How does a small helical protein cover a greasy patch that has charges along its rim? Our target, an RNA polymerase sigma-70 region 2 domain-containing protein from Flavobacterium, offers aliphatic side chains and tyrosine rings, bordered by an aspartate and several arginines. A binder has to fit both kinds of surface. Every structure here, and every verdict on binding, is computed rather than measured.

Here is the target: MYFFSENNEQFVKSFSGLSEILVKLKKGDASAYKILFDQYYDILCVYSVRYCDSYDMAQDIVQDIFVDFWNEKRYLKIEDSLGAYLHRAVRNNSVVEM

And here is our starting minibinder, 64 residues long: NLPGLSRLERIEIALKEFEKKEKKLEKKIEKLKKKGVSEESPEMQKLIKKIDKAFMEFLNSVVQ

Predicted complex (target, then binder):
């Protein structure tokens, strides 16, 4: 237990809660996915609406990100930060490409 | 801590703080791009990761 705080200290520049969620997801823990959704869905929707200007559209975008994240097991490929993954996924899907 | 604010209101306030940090860092990135610095360079990657870190701090500040 004793060196887990150093892993958390390495993630002091990141979220300890998100790092714990990621560890559990990589172990196949579906309850971690529910926690991630319940805790972050509305936060990500607010962020999405800054780019897409529609809360209904933001909800659809973020819902689709979570569905894809789980169905494609995207968490297995995350090497550094779940928070960085979510940031890029929401921004990229909320910005209209021209 | 502001009693009486909804979760969404707290998120919007914190998001504005993140956007200030993002805008400042994006200006630095644009200056490096104009100098011909590659997005793959360590300088550029450091700035991009600072934006990711600021976003993660935003998430942490409002998830509670």
């Amino acid at each position: 237990m004793y060196f887990f705080s150093e892993n958390n200290e390495q993630f002091v520049k990141s979220f300890s809660g998100l790092s714990e969620i990621l560890v559990k997801l990589k172990k196949g823990d579906a309850s971690a996915y529910k926690i991630l959704f319940d805790q972050y869905y509305d936060i990500l929707c607010v962020y999405s609406v800054r780019y897409c200007d529609s809360y209904d559209m933001a909800q659809d975008i973020v819902q689709d990100i979570f569905v894809d994240f789980w169905n494609e097991k995207r968490y297995l490929k995350i090497e550094d930060s779940l928070g960085a993954y979510l940031h890029r996924a929401v921004r990229n899907n909320s910005v209209v490409e021209m | 801590n502001l009693p009486g604010l909804s979760r969404l209101e707290r998120i919007e306030i914190a998001l504005k703080e993140f956007e200030k940090k993002e805008k400042k860092l994006e200006k630095k990135i644009e200056k490096l791009k104009k100098k011909g610095v590659s997005e793959e360079s360590p300088e550029m990657q450091k700035l991009i990761k600072k934006i990711d870190k600021a976003f993660m701090e935003f998430l942490n500040s409002v998830v509670q």

The binder lays Ile11, Leu15 and Phe18 from its first helix, and Phe55, Phe58, Leu59 and Val62 from its second, over the patch around target Ile43 and Tyr47. At the rim, binder Arg7, Glu19 and Asp52 pair with target Asp42, Arg50 and Arg88, respectively. Each variant is made from the best binder so far, which we call the parent sequence.

We begin with Lys53→Trp, predicted to be about as effective a binder as the parent sequence. Neither side chain at this second-helix position keeps a steady contact with the target, so the indole apparently has nothing to contribute. Lysine stays.

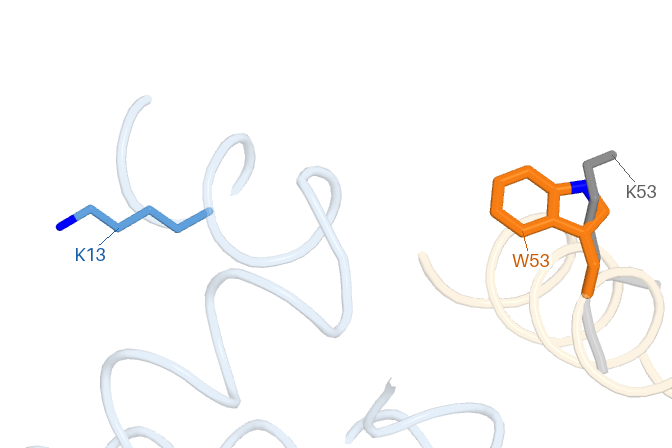
Lys53→Trp is shown with target Lys13, with the old side chain in gray, the new one in orange and the target in blue. Each close-up shows one of several predicted models, with close polar atoms joined by dashes; some don't hold up in repeat predictions, and the text doesn't count them.

Glu57→Tyr, placed in the parent sequence, leaves predicted binding about where it was. We are one turn along the same helix, and neither glutamate nor tyrosine engages the target in any lasting way. We keep the glutamate.

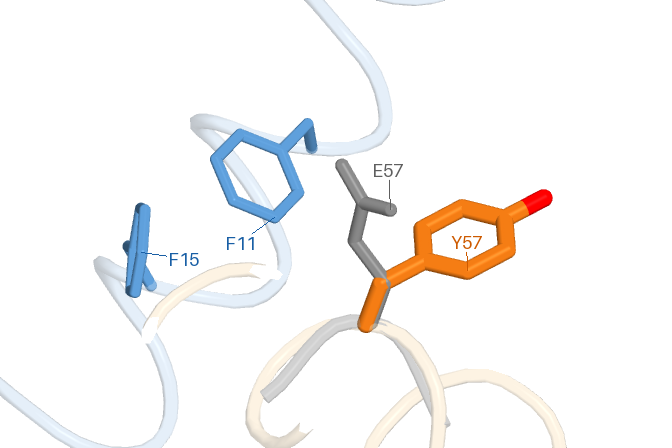
Glu57→Tyr appears with target Phe11 and Phe15.

If the binder is given Asp52→Trp/Phe55→Met, we expect it to bind far worse. In the parent sequence, Asp52 touches target Ala84, hydrogen-bonds to His87 and pairs with Arg88, while binder Phe55 nestles against target Leu44, Tyr47 and His87. The variant has no reliable modelled placement, and this pair alone cannot tell us which mutation is responsible.

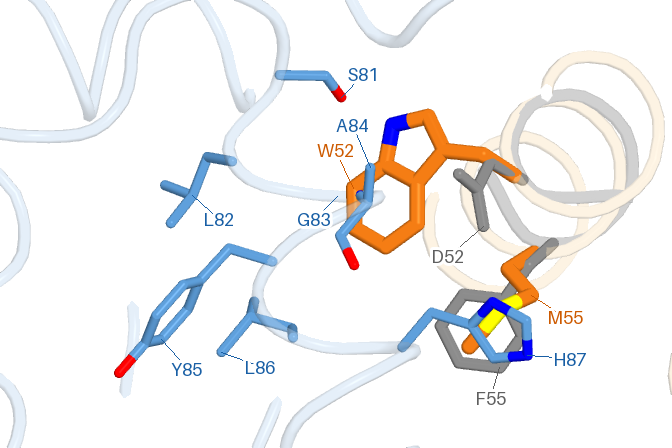
Asp52→Trp/Phe55→Met is laid onto the parent's pose, beside target Ser81 through His87.

With only Phe55→Leu in place, predicted binding is far weaker, and the binder's position is again uncertain. Leucine is hydrophobic too, but lacks a broad, flat face. The inference is that the space beside target Tyr47 and His87 calls for an aromatic ring.

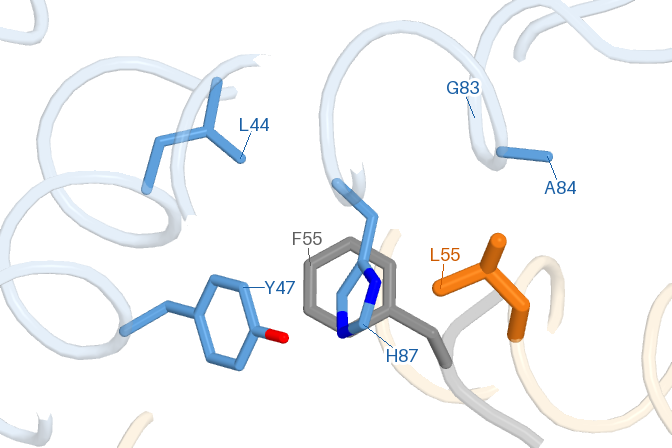
Phe55→Leu is drawn among target Leu44, Tyr47 and His87.

Checked by computation, Val63→Asp looks like an upgrade. The valine, in the binder's tail, rests against target Gln39 and Tyr40; the aspartate only grazes Gln39. The contacts do not explain the gain, though a charge may be comfortable at an exposed chain end. This variant becomes the parent sequence.

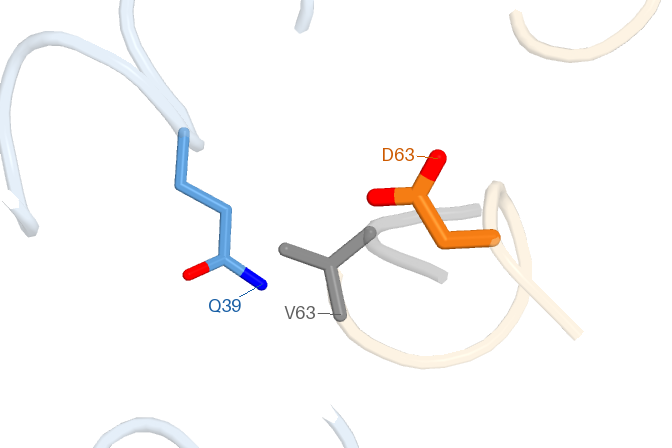
Val63→Asp is shown near target Gln39, with the old binder laid onto the new pose.

As a variant of that new parent, Leu59→Phe is predicted to be a much weaker binder. The leucine lies against target Tyr40 and Ile43, in the hydrophobic patch. With phenylalanine, no trustworthy complex emerges, perhaps because the rigid ring needs more room than the site allows.

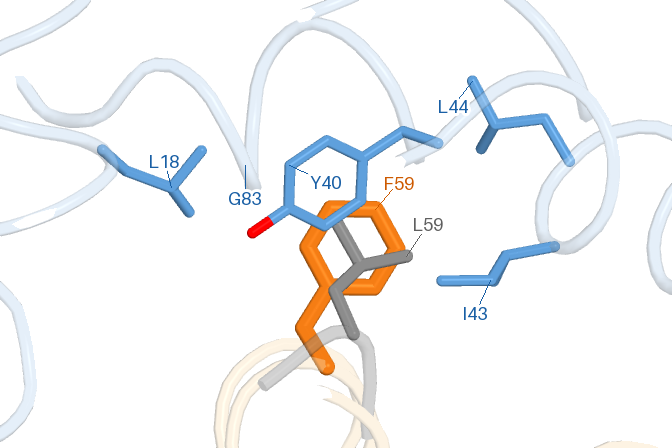
Leu59→Phe appears with target Leu18, Tyr40, Ile43 and Leu44.

Putting Asp52→Glu into the parent sequence leaves computed binding essentially unchanged. The longer acid keeps the contact with target Ala84 and the salt bridge to Arg88, but loses the hydrogen bond to His87 and approaches the like-charged Asp80. Elsewhere, binder Glu22 gains a hydrogen bond to target Tyr47, and binder Met56 meets target Leu18. Gains and losses may cancel, and Asp52 stays.

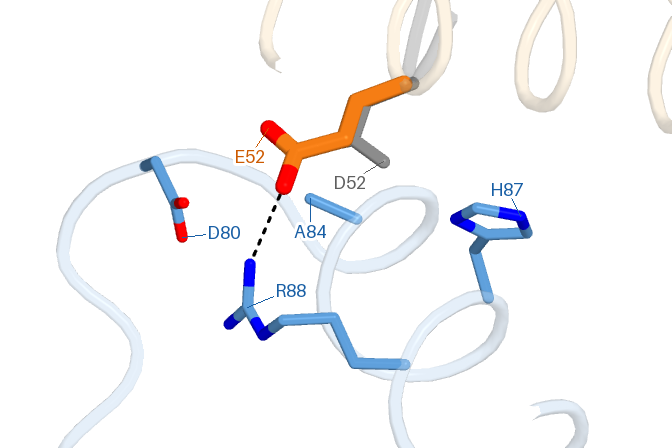
Asp52→Glu is shown with target Asp80, Ala84, His87 and Arg88.

Give the binder Glu19→Met/Lys49→Gln, and it is expected to bind worse. On the first helix, methionine touches target Arg50 and Tyr51 but cannot replace glutamate's salt bridge to Arg50. Binder position 49 has no persistent contact either way. New hydrogen bonds form elsewhere, while binder Arg7 and Ile11 lose packing against target Asp42. The missing charge pair is a likely cause, though neither mutation is isolated.

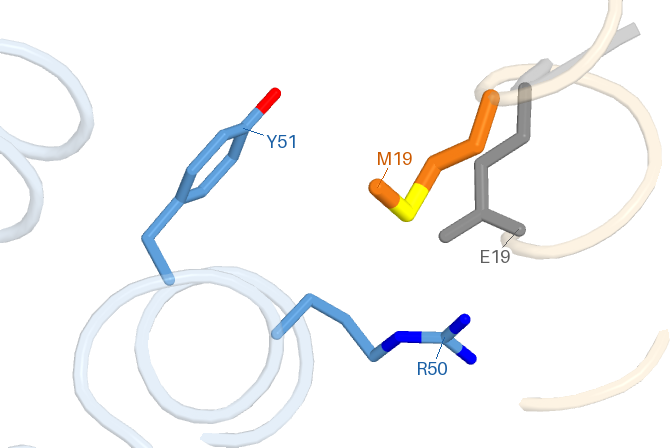
Glu19→Met is drawn beside target Arg50 and Tyr51.

With Glu19→Asp/Leu59→Ile in place, the modelled binding is weaker. The aspartate still pairs with target Arg50, and the isoleucine still meets target Tyr40 and Ile43, adding Leu18. The contacts offer no clear explanation; the shorter acid or the β-branched isoleucine, less at home in a helix, could each carry a cost.

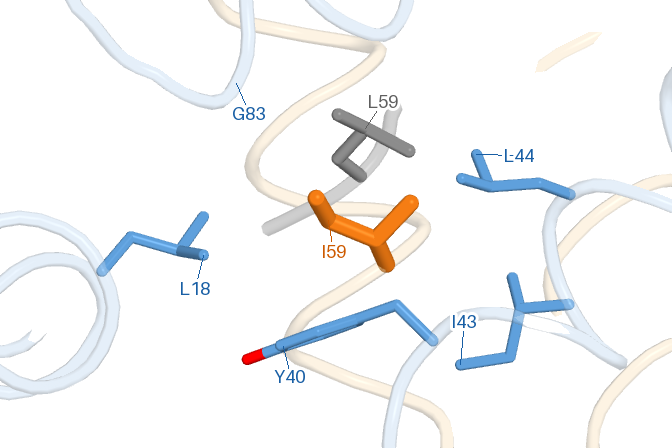
Leu59→Ile sits among target Leu18, Tyr40, Ile43 and Leu44.

When we compute Leu15→Trp, it looks like a large downgrade. The leucine reaches from the first helix to target Val46, Tyr47 and Arg50. The variant cannot be placed with confidence, which suggests that an indole is too bulky for this spot.

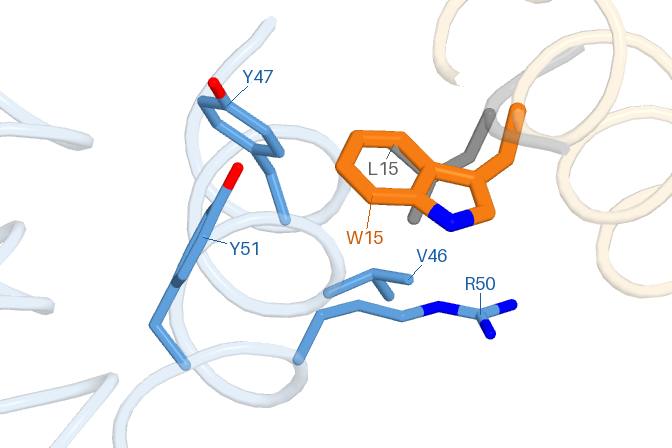
Leu15→Trp appears with target Val46, Tyr47, Arg50 and Tyr51.

The Ile11→Pro variant is a far weaker binder by prediction. Isoleucine covers target Asp42, Ile43 and Val46, whereas proline yields no dependable bound arrangement. Proline lacks the backbone hydrogen that a helix needs, so it may disturb the first helix as well as the fit.

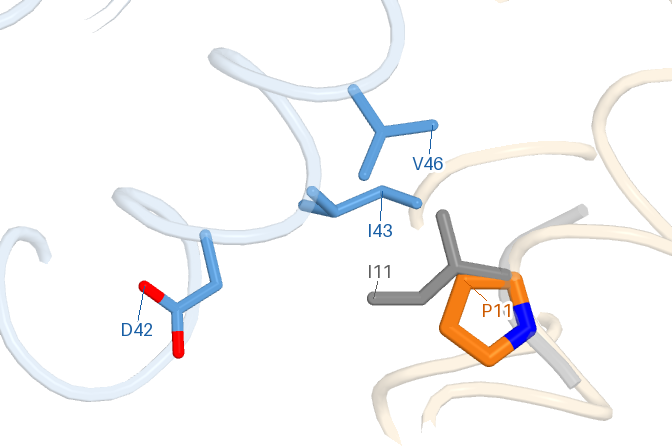
Ile11→Pro is shown against target Asp42, Ile43 and Val46.

Glu19→Arg, introduced into the parent sequence, shifts predicted binding unfavorably. The salt bridge to target Arg50 gives way to neighboring positive charges, and binder Lys23 now lies near that arginine too. New contacts, including a hydrogen bond from binder Arg19 to target Tyr51, apparently fail to compensate. This part of the rim seems to prefer an acidic partner.

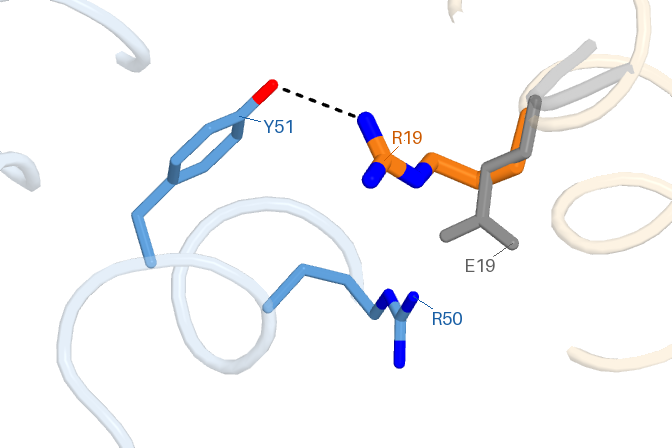
Glu19→Arg is drawn with target Arg50 and Tyr51.

If the binder receives Ile11→Trp/Phe58→Met, it is expected to bind much worse. Both original residues touch target Ile43, one from each helix, and the variant has no convincing placement. Enlarging one side chain while removing the other's ring may spoil that shared fit, but we cannot separate the effects.

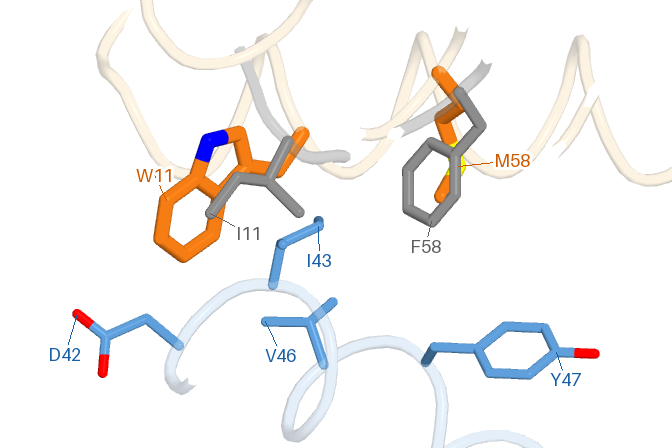
Ile11→Trp/Phe58→Met appears with target Asp42, Ile43, Val46 and Tyr47.

With Asp52→Trp on its own, the binder is predicted to bind worse. Tryptophan still touches target Ala84 but gives up the polar bonds to His87 and Arg88, which probably outweighs the contacts gained elsewhere. The drop is smaller than for the earlier pair, hinting that Phe55→Met added to the damage there, although the parent sequence has since changed.

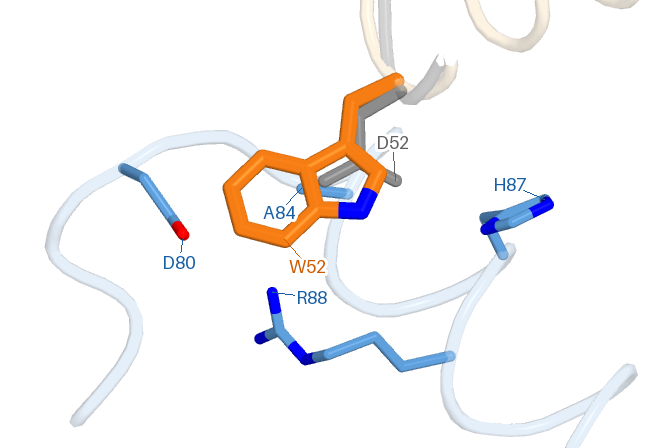
Asp52→Trp is shown among target Asp80, Ala84, His87 and Arg88.

Examined computationally, Ile11→Leu looks like a major step down. Isoleucine's packing against target Asp42, Ile43 and Val46 gives way to a complex too uncertain to interpret. These residues are isomers, differing only in where they branch, so shape appears to matter here beyond simple greasiness.

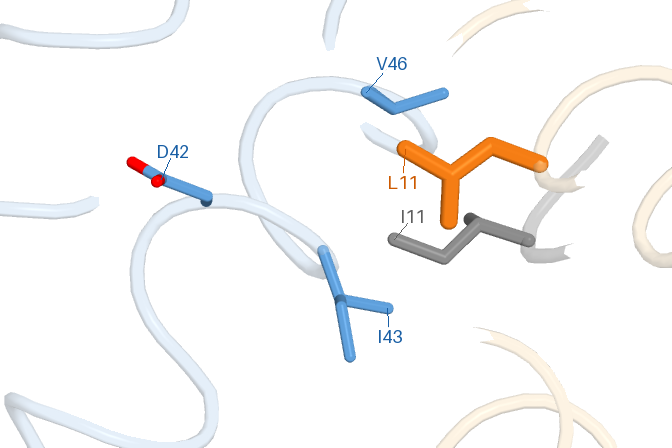
Ile11→Leu is drawn beside target Asp42, Ile43 and Val46.

As a variant of the parent sequence, Val62→Gln is a much weaker binder in the model. Both residues touch target Ile43 from the end of the second helix, though binder Arg7 loses its packing against target Asp42. A polar amide is plausibly a poor cover for isoleucine's hydrocarbon, even while the contact survives.

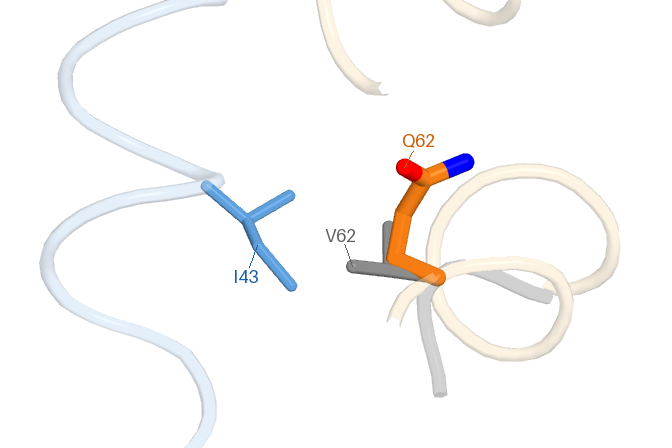
Val62→Gln is shown next to target Ile43.

Met56→Glu/Asn60→Glu, placed in the parent sequence, shifts predicted binding favorably. On the second helix, Met56 only brushes target Leu18 and Ser81, whereas its replacement settles against target Gly83. Binder position 60 trades a hydrogen bond to target Tyr40 for one to the backbone of target Leu18, and leans on that residue too. Binder Leu59 also reaches target Leu44. A carboxylate is a good acceptor for a backbone amide and may help seat the helix, but neither mutation can claim the credit alone. We carry both forward.

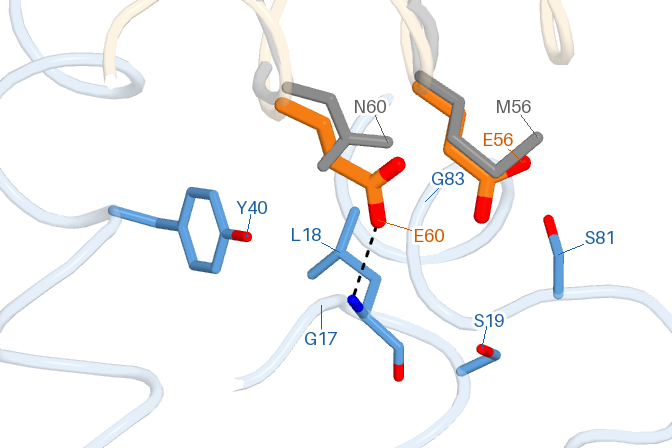
Met56→Glu/Asn60→Glu appears with target Leu18, Tyr40, Ser81 and Gly83.

If this updated parent is given Leu59→Phe, we expect it to bind far worse. The ring keeps leucine's contacts with target Leu18, Tyr40, Ile43 and Leu44, and adds Leu86. Binder Glu56 gains a hydrogen bond to target Ser81, but binder Glu60 loses its bond to the target backbone. As before, excess bulk is a reasonable reading: touching more of the target need not mean fitting it better.

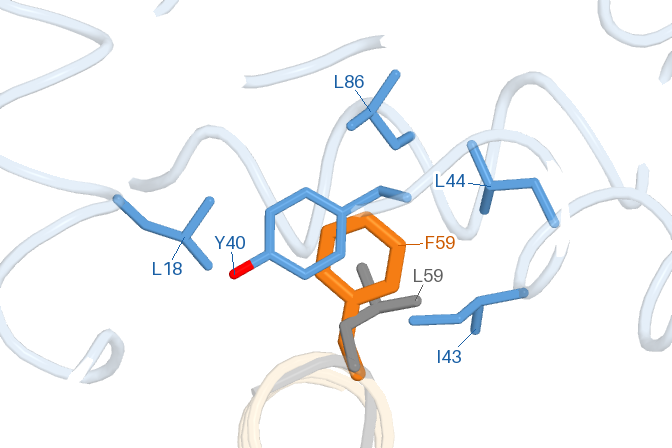
Leu59→Phe is drawn among target Leu18, Tyr40, Ile43, Leu44 and Leu86.

With Phe58→Leu in place, computed binding falls sharply. Leucine touches target Ile43, as the ring does, and binder Glu56 picks up target Leu18, but binder Leu59 loses target Leu44. The larger ring may help hold the second helix where its neighbor can pack fully. We keep the phenylalanine.

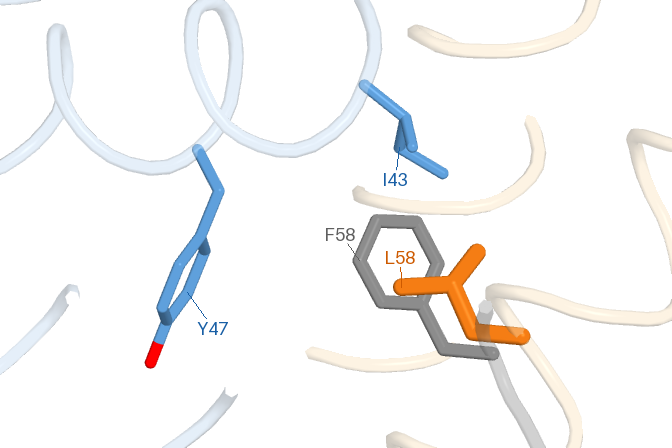
Phe58→Leu is shown with target Ile43 and Tyr47.

The best design overall therefore carries Met56→Glu/Asn60→Glu/Val63→Asp. It is predicted to bind far better than the starting design, and its interface is modelled with confidence.

Here is its sequence: NLPGLSRLERIEIALKEFEKKEKKLEKKIEKLKKKGVSEESPEMQKLIKKIDKAFEEFLESVDQ

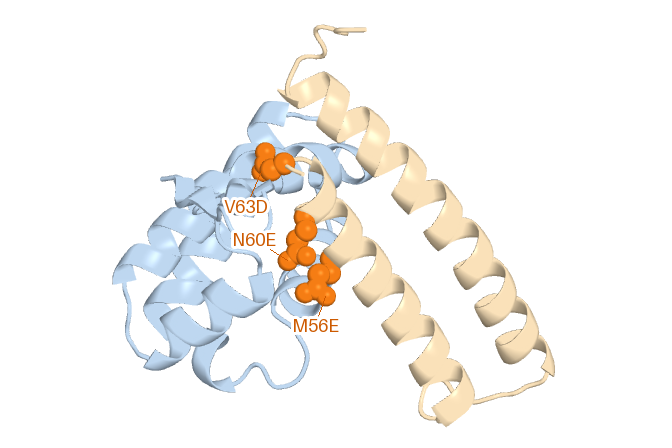
The whole final complex shows the target in pale blue and the binder in pale orange, with the side chains changed from the start as orange spheres.

So what does this target want? The predictions favor a closely fitted hydrophobic center: on the binder, a β-branched Ile11, leucines at 15 and 59, aromatic rings at 55 and 58, and a small, nonpolar Val62. Together they cover the patch around target Ile43 and Tyr47.

Around that center, they favor complementary charges, with binder Glu19 facing target Arg50 and an acid, either aspartate or glutamate, at binder position 52 facing target Arg88. Binder Arg7 pairs with target Asp42, though no variant tests it. The predicted gains come from acids toward the binder's C-terminus: glutamates at 56 and 60, taken together, and aspartate at 63.

The predictions argue against extra bulk at binder positions 15 and 59, proline or even leucine at 11, loss of either ring at 55 or 58, a polar amide at 62, and removal or reversal of the rim's acidic charges. Aromatics at 53 and 57, which find no steady partner on the target, bring no predicted benefit.